The starting design is a 72-residue helical minibinder directed at a cupin from Actinomycetes. Every structure here is a computer model, and every verdict on binding is a prediction that no experiment has checked.

Target sequence: MATTPAIPADSIRVGDSRTLRFEGAPHGSNVSFFLVTSGPGQGPGLHRHPYDETWTILEGEATIVVGEDSFVARAGDTAVAPADAWHRFTNTGTGTLRIVCIHASPVMIQEFAEQS

Starting binder sequence: SSEDRRFLRRLLPDYPGIIDEVLRMVREFKRKPRHTQEDANELWSELERYLEENGVEDASDRVEAIMNYLQF

Predicted structure:
Amino acid sequence: MATTPAIPADSIRVGDSRTLRFEGAPHGSNVSFFLVTSGPGQGPGLHRHPYDETWTILEGEATIVVGEDSFVARAGDTAVAPADAWHRFTNTGTGTLRIVCIHASPVMIQEFAEQS
Amino acid sequence: SSEDRRFLRRLLPDYPGIIDEVLRMVREFKRKPRHTQEDANELWSELERYLEENGVEDASDRVEAIMNYLQF
Repeated sequence: MATTPAIPADSIRVGDSRTLRFEGAPHGSNVSFFLVTSGPGQGPGLHRHPYDETWTILEGEATIVVGEDSFVARAGDTAVAPADAWHRFTNTGTGTLRIVCIHASPVMIQEFAEQS
Repeated sequence: SSEDRRFLRRLLPDYPGIIDEVLRMVREFKRKPRHTQEDANELWSELERYLEENGVEDASDRVEAIMNYLQF
């Protein structure tokens, strides 16, 4: 059986979106990630994980909230949400945001703050 | 008022009549703390079909925004 050296982007794409979702467990990896592509004003609702999340901005800028702190991150910047910290980010720039959201876990687990 | 509803109203300002059903789909998805790739793709397809059936312009872009909001 041949080993596949790279996992094709289309195999981890969310629907037909520009966003890639990689969960590490099936691939023997201890981390998971999103590579998110979003337009102005977009971003996740307030949520948390039982592990830390690290963001790296590849393009554009985001306003990041971690707990009660709020700050702007731009291309090249890195930021961290500790385990159990409520967090979110929003594309507050005028163009495309591309951001890698690295989850320190082989499986993705999340809890949203808002009750439905 | 709900953050989810406010998000959807901002995303779909010209389509107030579909907000409740889209909100239902979003909230149902959020009830679980984990989703598989298949779960995410099924929600994508369901949302896209619903938006297209209701004449929403740029349906795929709006579904992308919803999935990014859910980040699953």

The binder's third helix lies along the target loop from Arg13 to Ser17, and its fourth helix meets target Arg18, Thr19, Gln42 and Gly45. The loop joining the second and third helices touches target Arg21 and the stretch from Val107 to Gln110, while the first helix reaches target Arg88 and Glu114. Each candidate is built from the running best and compared with it.

The first candidate, S2G with P33L, is predicted to be neutral for binding. Position 2, in the first helix, only grazes the target with either residue. In the binder loop, Leu33 keeps proline's backbone hydrogen bond to target Gln110 and adds contact with Glu111, to no evident benefit. The starting design remains the running best.

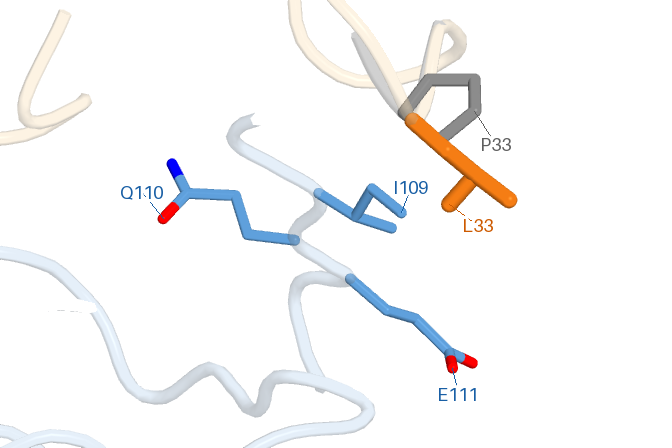
P33L beside target Ile109, Gln110 and Glu111, with the old side chain gray, the new one orange and target residues blue. Here and below, any dashes link polar atoms that lie close in one sampled model; some don't hold up in repeat predictions, and the text doesn't count them.

E64Y seems, in the model, to diminish affinity sharply. Glu64, in the fourth helix, forms a salt bridge with target Arg18 and a hydrogen bond to its backbone. Tyrosine still rests against Ser17 and Arg18 but trades both polar links for a hydrogen bond to the target's Thr37 backbone. An uncharged ring is apparently a poor replacement for a carboxylate facing arginine.

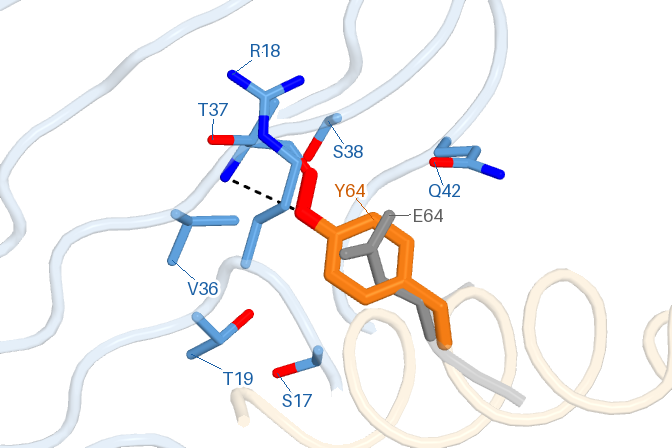
E64Y among target Ser17, Arg18, Thr19 and Thr37.

The model says E64K greatly weakens the interface. No reliable binding arrangement emerges, so new contacts cannot be read. Lysine would put a positive charge beside target Arg18, plausibly turning attraction into repulsion.

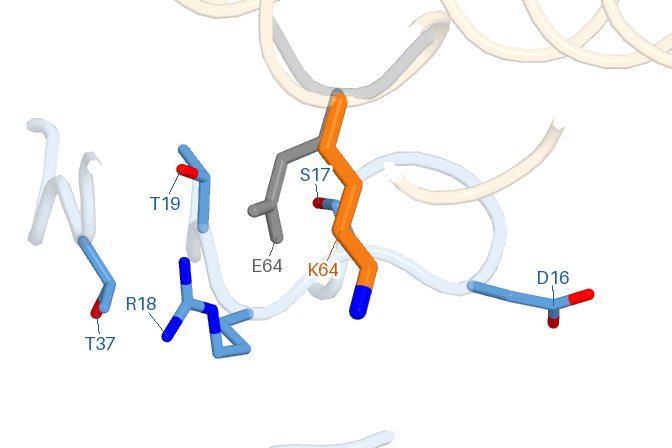
E64K laid onto the earlier design's pose, near target Asp16, Ser17 and Arg18.

For E48Y, predicted affinity shows no real departure from the running best. Glu48, in the third helix, sits near the like charge of target Asp16. Tyrosine removes that pairing but finds no lasting contact, which suggests the repulsion costs little. Glutamate stays.

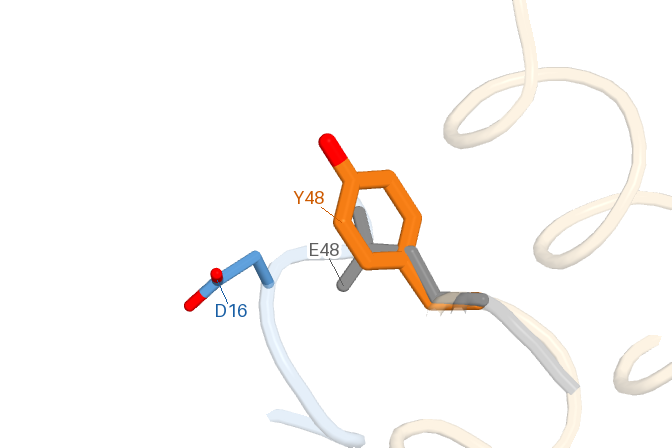
E48Y near target Asp16.

F72W is computed to be neutral for binding. The binder's terminal phenylalanine only brushes the target, whereas tryptophan lies against target Pro44, His47, Phe89, Gln110 and Phe112, with backbone hydrogen bonds to His103 and Gln110. Binder Gln71 loses touch with Pro44, but the contacts do not really explain the absence of a gain. The substitution is not kept.

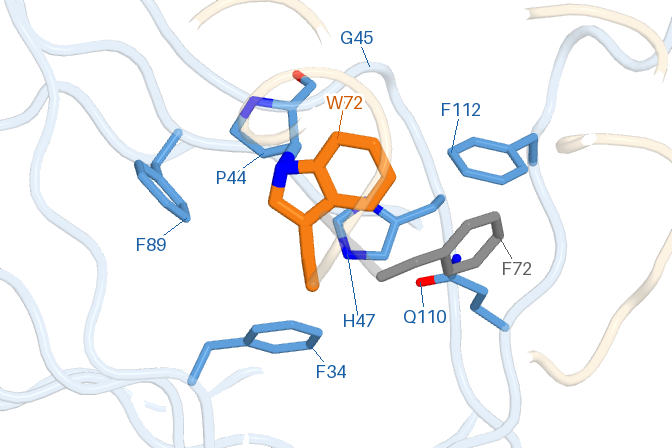
F72W among target Pro44, His47, Phe89 and Phe112, with the old binder laid onto the new pose.

N41G with L70F seems to diminish predicted affinity greatly. Glycine gives up the hydrogen bond from Asn41, in the third helix, to the target's Gly15 backbone, and it may also loosen the helix. Phe70, in the fourth helix, keeps leucine's backbone hydrogen bond to target Gln110. The visible loss is at position 41, though neither substitution is tested alone.

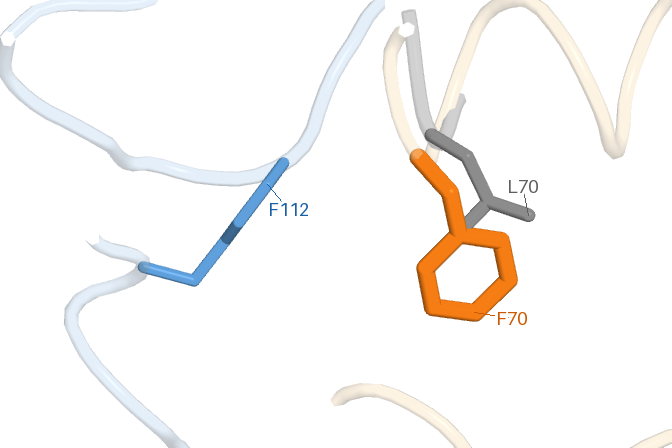
L70F beside target Phe112.

According to the model, E64Q with A65R weakens the interface. Gln64 can hydrogen-bond to target Arg18 but cannot form a salt bridge. Next to it, Arg65 makes only glancing contact with target Gln42, against which alanine fitted. The result agrees with a need for negative charge at position 64, although Arg65 may share the blame.

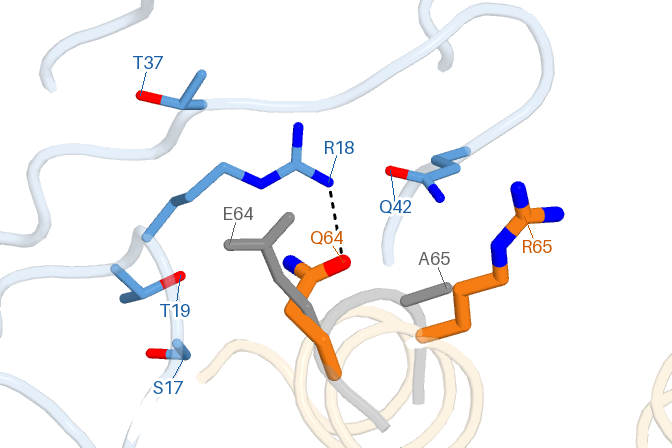
E64Q and A65R near target Ser17, Arg18 and Gln42.

N68Y brings a predicted decline from the running best. Asn68, in the fourth helix, hydrogen-bonds to target Thr19. Tyrosine instead bonds to the Thr37 backbone and leans on Thr37, Ser38 and Gln42, while binder Ala65 loses its contact with Gln42. The rigid ring may be too bulky for this polar patch.

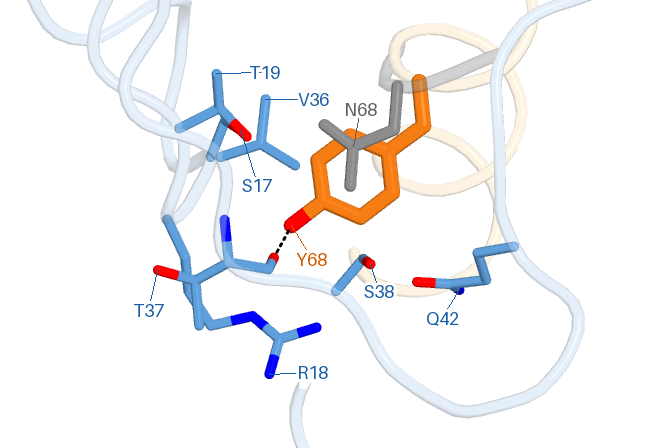
N68Y among target Thr19, Thr37, Ser38 and Gln42.

S2K is expected to be neutral for binding. Serine lies at the fringe of the interface near target Glu114, and lysine makes no persistent contact despite its complementary charge. Serine is retained.

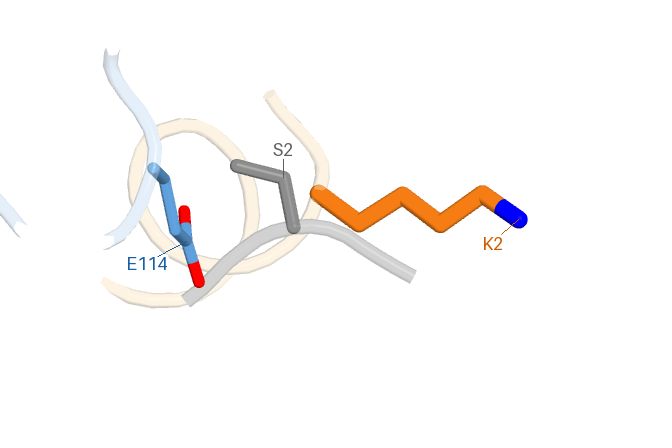
S2K near target Glu114.

T36V appears to diminish modelled affinity severely. Thr36 only skims target Arg21, yet the valine variant has no dependable placement on the target, so the contacts offer no explanation. Threonine just ahead of a helix often caps it with its hydroxyl, and valine may deprive the third helix of that support.

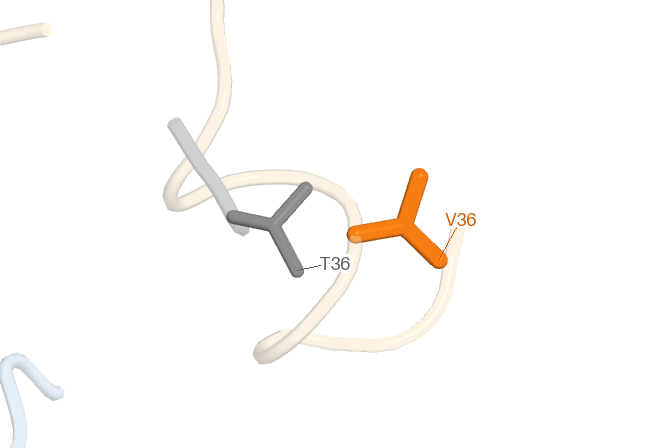
T36V laid onto the earlier design's pose, with no target residue close enough to draw.

The model indicates that R34D with N41F greatly weakens the interface. Originally, Arg34 in the binder loop rests on target Val107 and Ile109, and Asn41 bonds to the Gly15 backbone. The variant cannot be placed with confidence. Short, charged aspartate suits a hydrophobic patch poorly, and phenylalanine has no side-chain group to make asparagine's hydrogen bond, so either could be responsible.

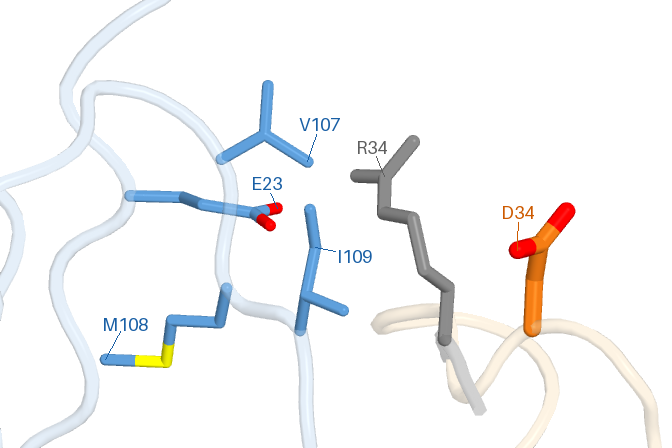
R34D near target Glu23, Val107, Met108 and Ile109.

P33L with H35P gives a large predicted improvement over the running best. Leu33 again keeps the backbone bond to target Gln110 and touches Glu111. Pro35 preserves histidine's backbone hydrogen bond to target Arg21 and adds packing against Gln110. Since P33L made little difference alongside S2G, proline is the likelier source of the gain, perhaps by stiffening the loop, though the two may cooperate. Both are carried forward in the new running best.

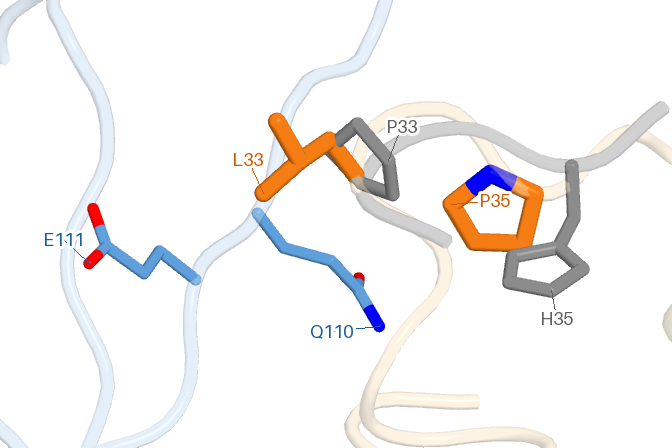
P33L and H35P beside target Gln110 and Glu111.

E48R with F72K is predicted to be unfavorable for binding. Arg48 turns the like-charge pairing with target Asp16 into a salt bridge. In the running best, Phe72 lies against target Val14, Arg21 and Phe34, whereas lysine shifts to Pro44 and Phe89, and binder Leu70 loses its backbone bond to Gln110. Placing a charge in nonpolar surroundings may cost more than the new salt bridge returns.

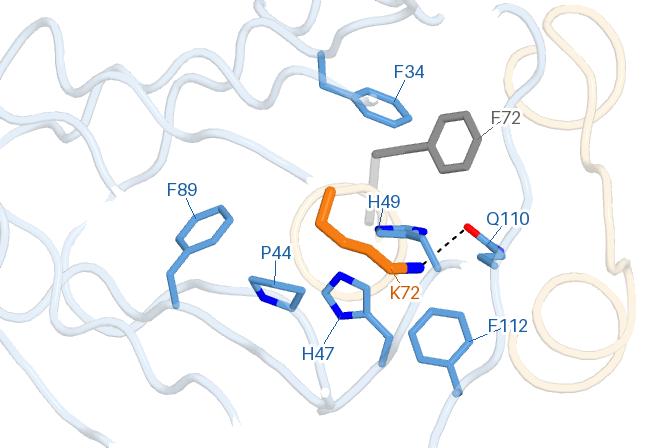
F72K among target Phe34, Pro44 and Phe89, with the old binder laid onto the new pose.

E3N with E64K seems to cut predicted affinity drastically, and no trustworthy complex emerges. The pair removes the acids that bridge to target Arg88 and Arg18, respectively. E64K was very damaging alone, so this says little about position 3.

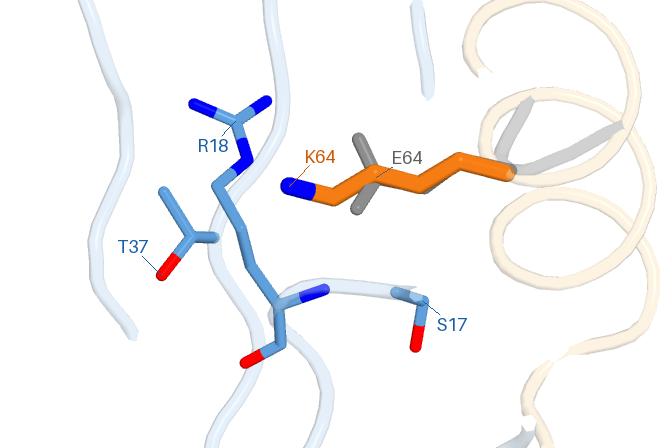
E64K laid onto the earlier design's pose, near target Ser17, Arg18 and Thr37.

In the model, E3H with E48K leaves the interface about as strong as before. His3 gives up the salt bridge with target Arg88 and merely brushes Gln115, while Lys48 hardly engages target Asp16. Unless the effects cancel, neither original acid matters much. Neither substitution is kept.

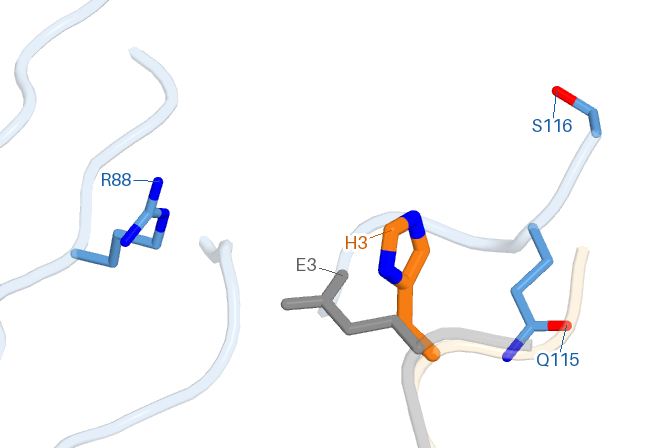
E3H near target Arg88, Gln115 and Ser116.

N68Q yields a predicted improvement over the running best. Longer than asparagine by a methylene, glutamine leaves target Thr19 to hydrogen-bond with Ser38 and the Thr37 backbone, and it nestles against Ser38 and Gln42. Tyrosine reached the same patch and fared worse, so a slim, flexible amide probably matters as well as reach. This candidate becomes the running best.

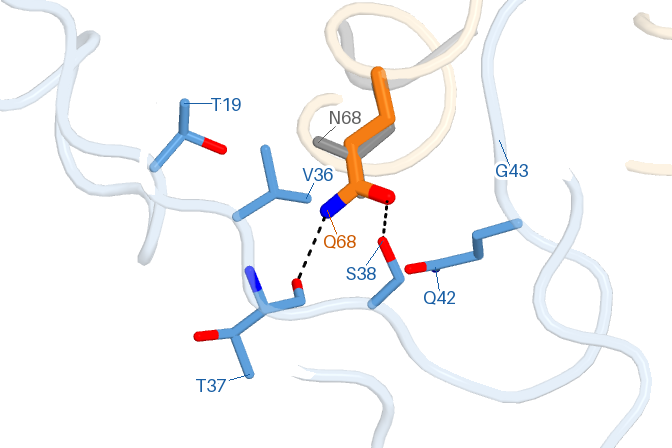
N68Q among target Thr19, Thr37, Ser38 and Gln42.

A65T is computed to be neutral for binding. Threonine converts what is now a faint contact with target Gln42 into a hydrogen bond. Such a bond may do little more than replace one to water, and alanine stays.

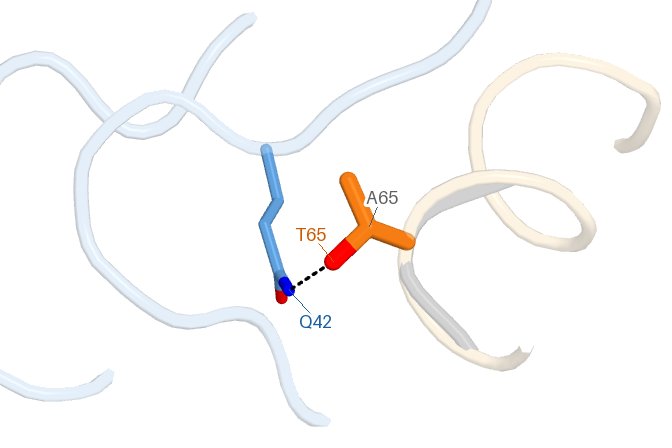
A65T beside target Gln42.

R34V with Q68H seems to diminish computed affinity greatly. In the running best, Arg34 forms a salt bridge with target Glu23 as well as covering Val107 and Ile109; valine loses the bridge and scarcely reaches that patch. His68 exchanges the hydrogen bonds to target Thr37 and Ser38 for bonds to Thr19 and Gln42. The loss cannot be divided between the two.

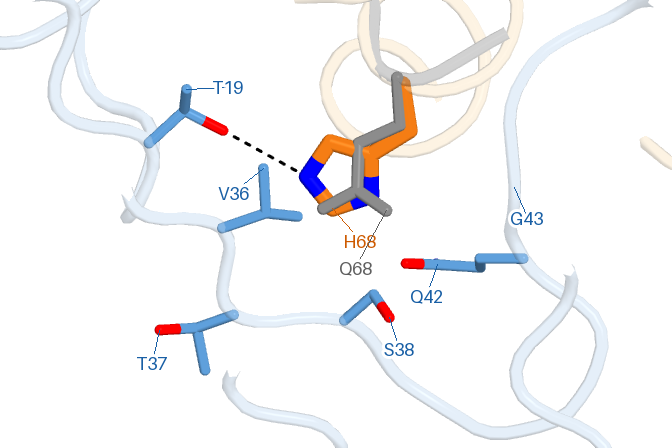
Q68H among target Thr19, Thr37, Ser38 and Gln42.

The best design overall carries P33L, H35P and N68Q. Its interface is modelled with confidence, and it is predicted to bind far better than the starting design.

Final binder sequence: SSEDRRFLRRLLPDYPGIIDEVLRMVREFKRKLRPTQEDANELWSELERYLEENGVEDASDRVEAIMQYLQF

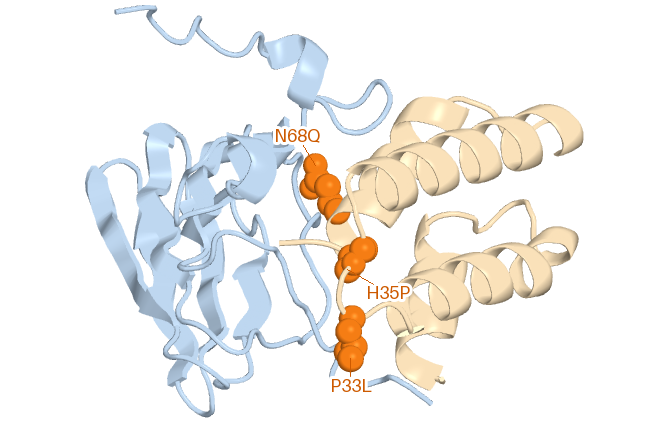
The final complex, with the target pale blue, the binder pale orange and the side chains that differ from the start as orange spheres.

Against this target, the predictions favor glutamate at binder position 64 to pair with target Arg18, and glutamine at 68 to reach target Thr37 and Ser38. In the binder loop they favor proline at 35, tested with leucine at 33, against target Gln110, and threonine at 36. Evidence from paired substitutions also supports keeping a long, positive arginine at 34, asparagine at 41 for the target's Gly15 backbone, and an aromatic residue at 72. Binder positions 2, 3, 48 and 65 tolerate some change but show no gain. The models argue against removing or reversing the charge at 64, placing a ring at 68, replacing Thr36 with valine, or assuming that more contacts alone mean tighter binding.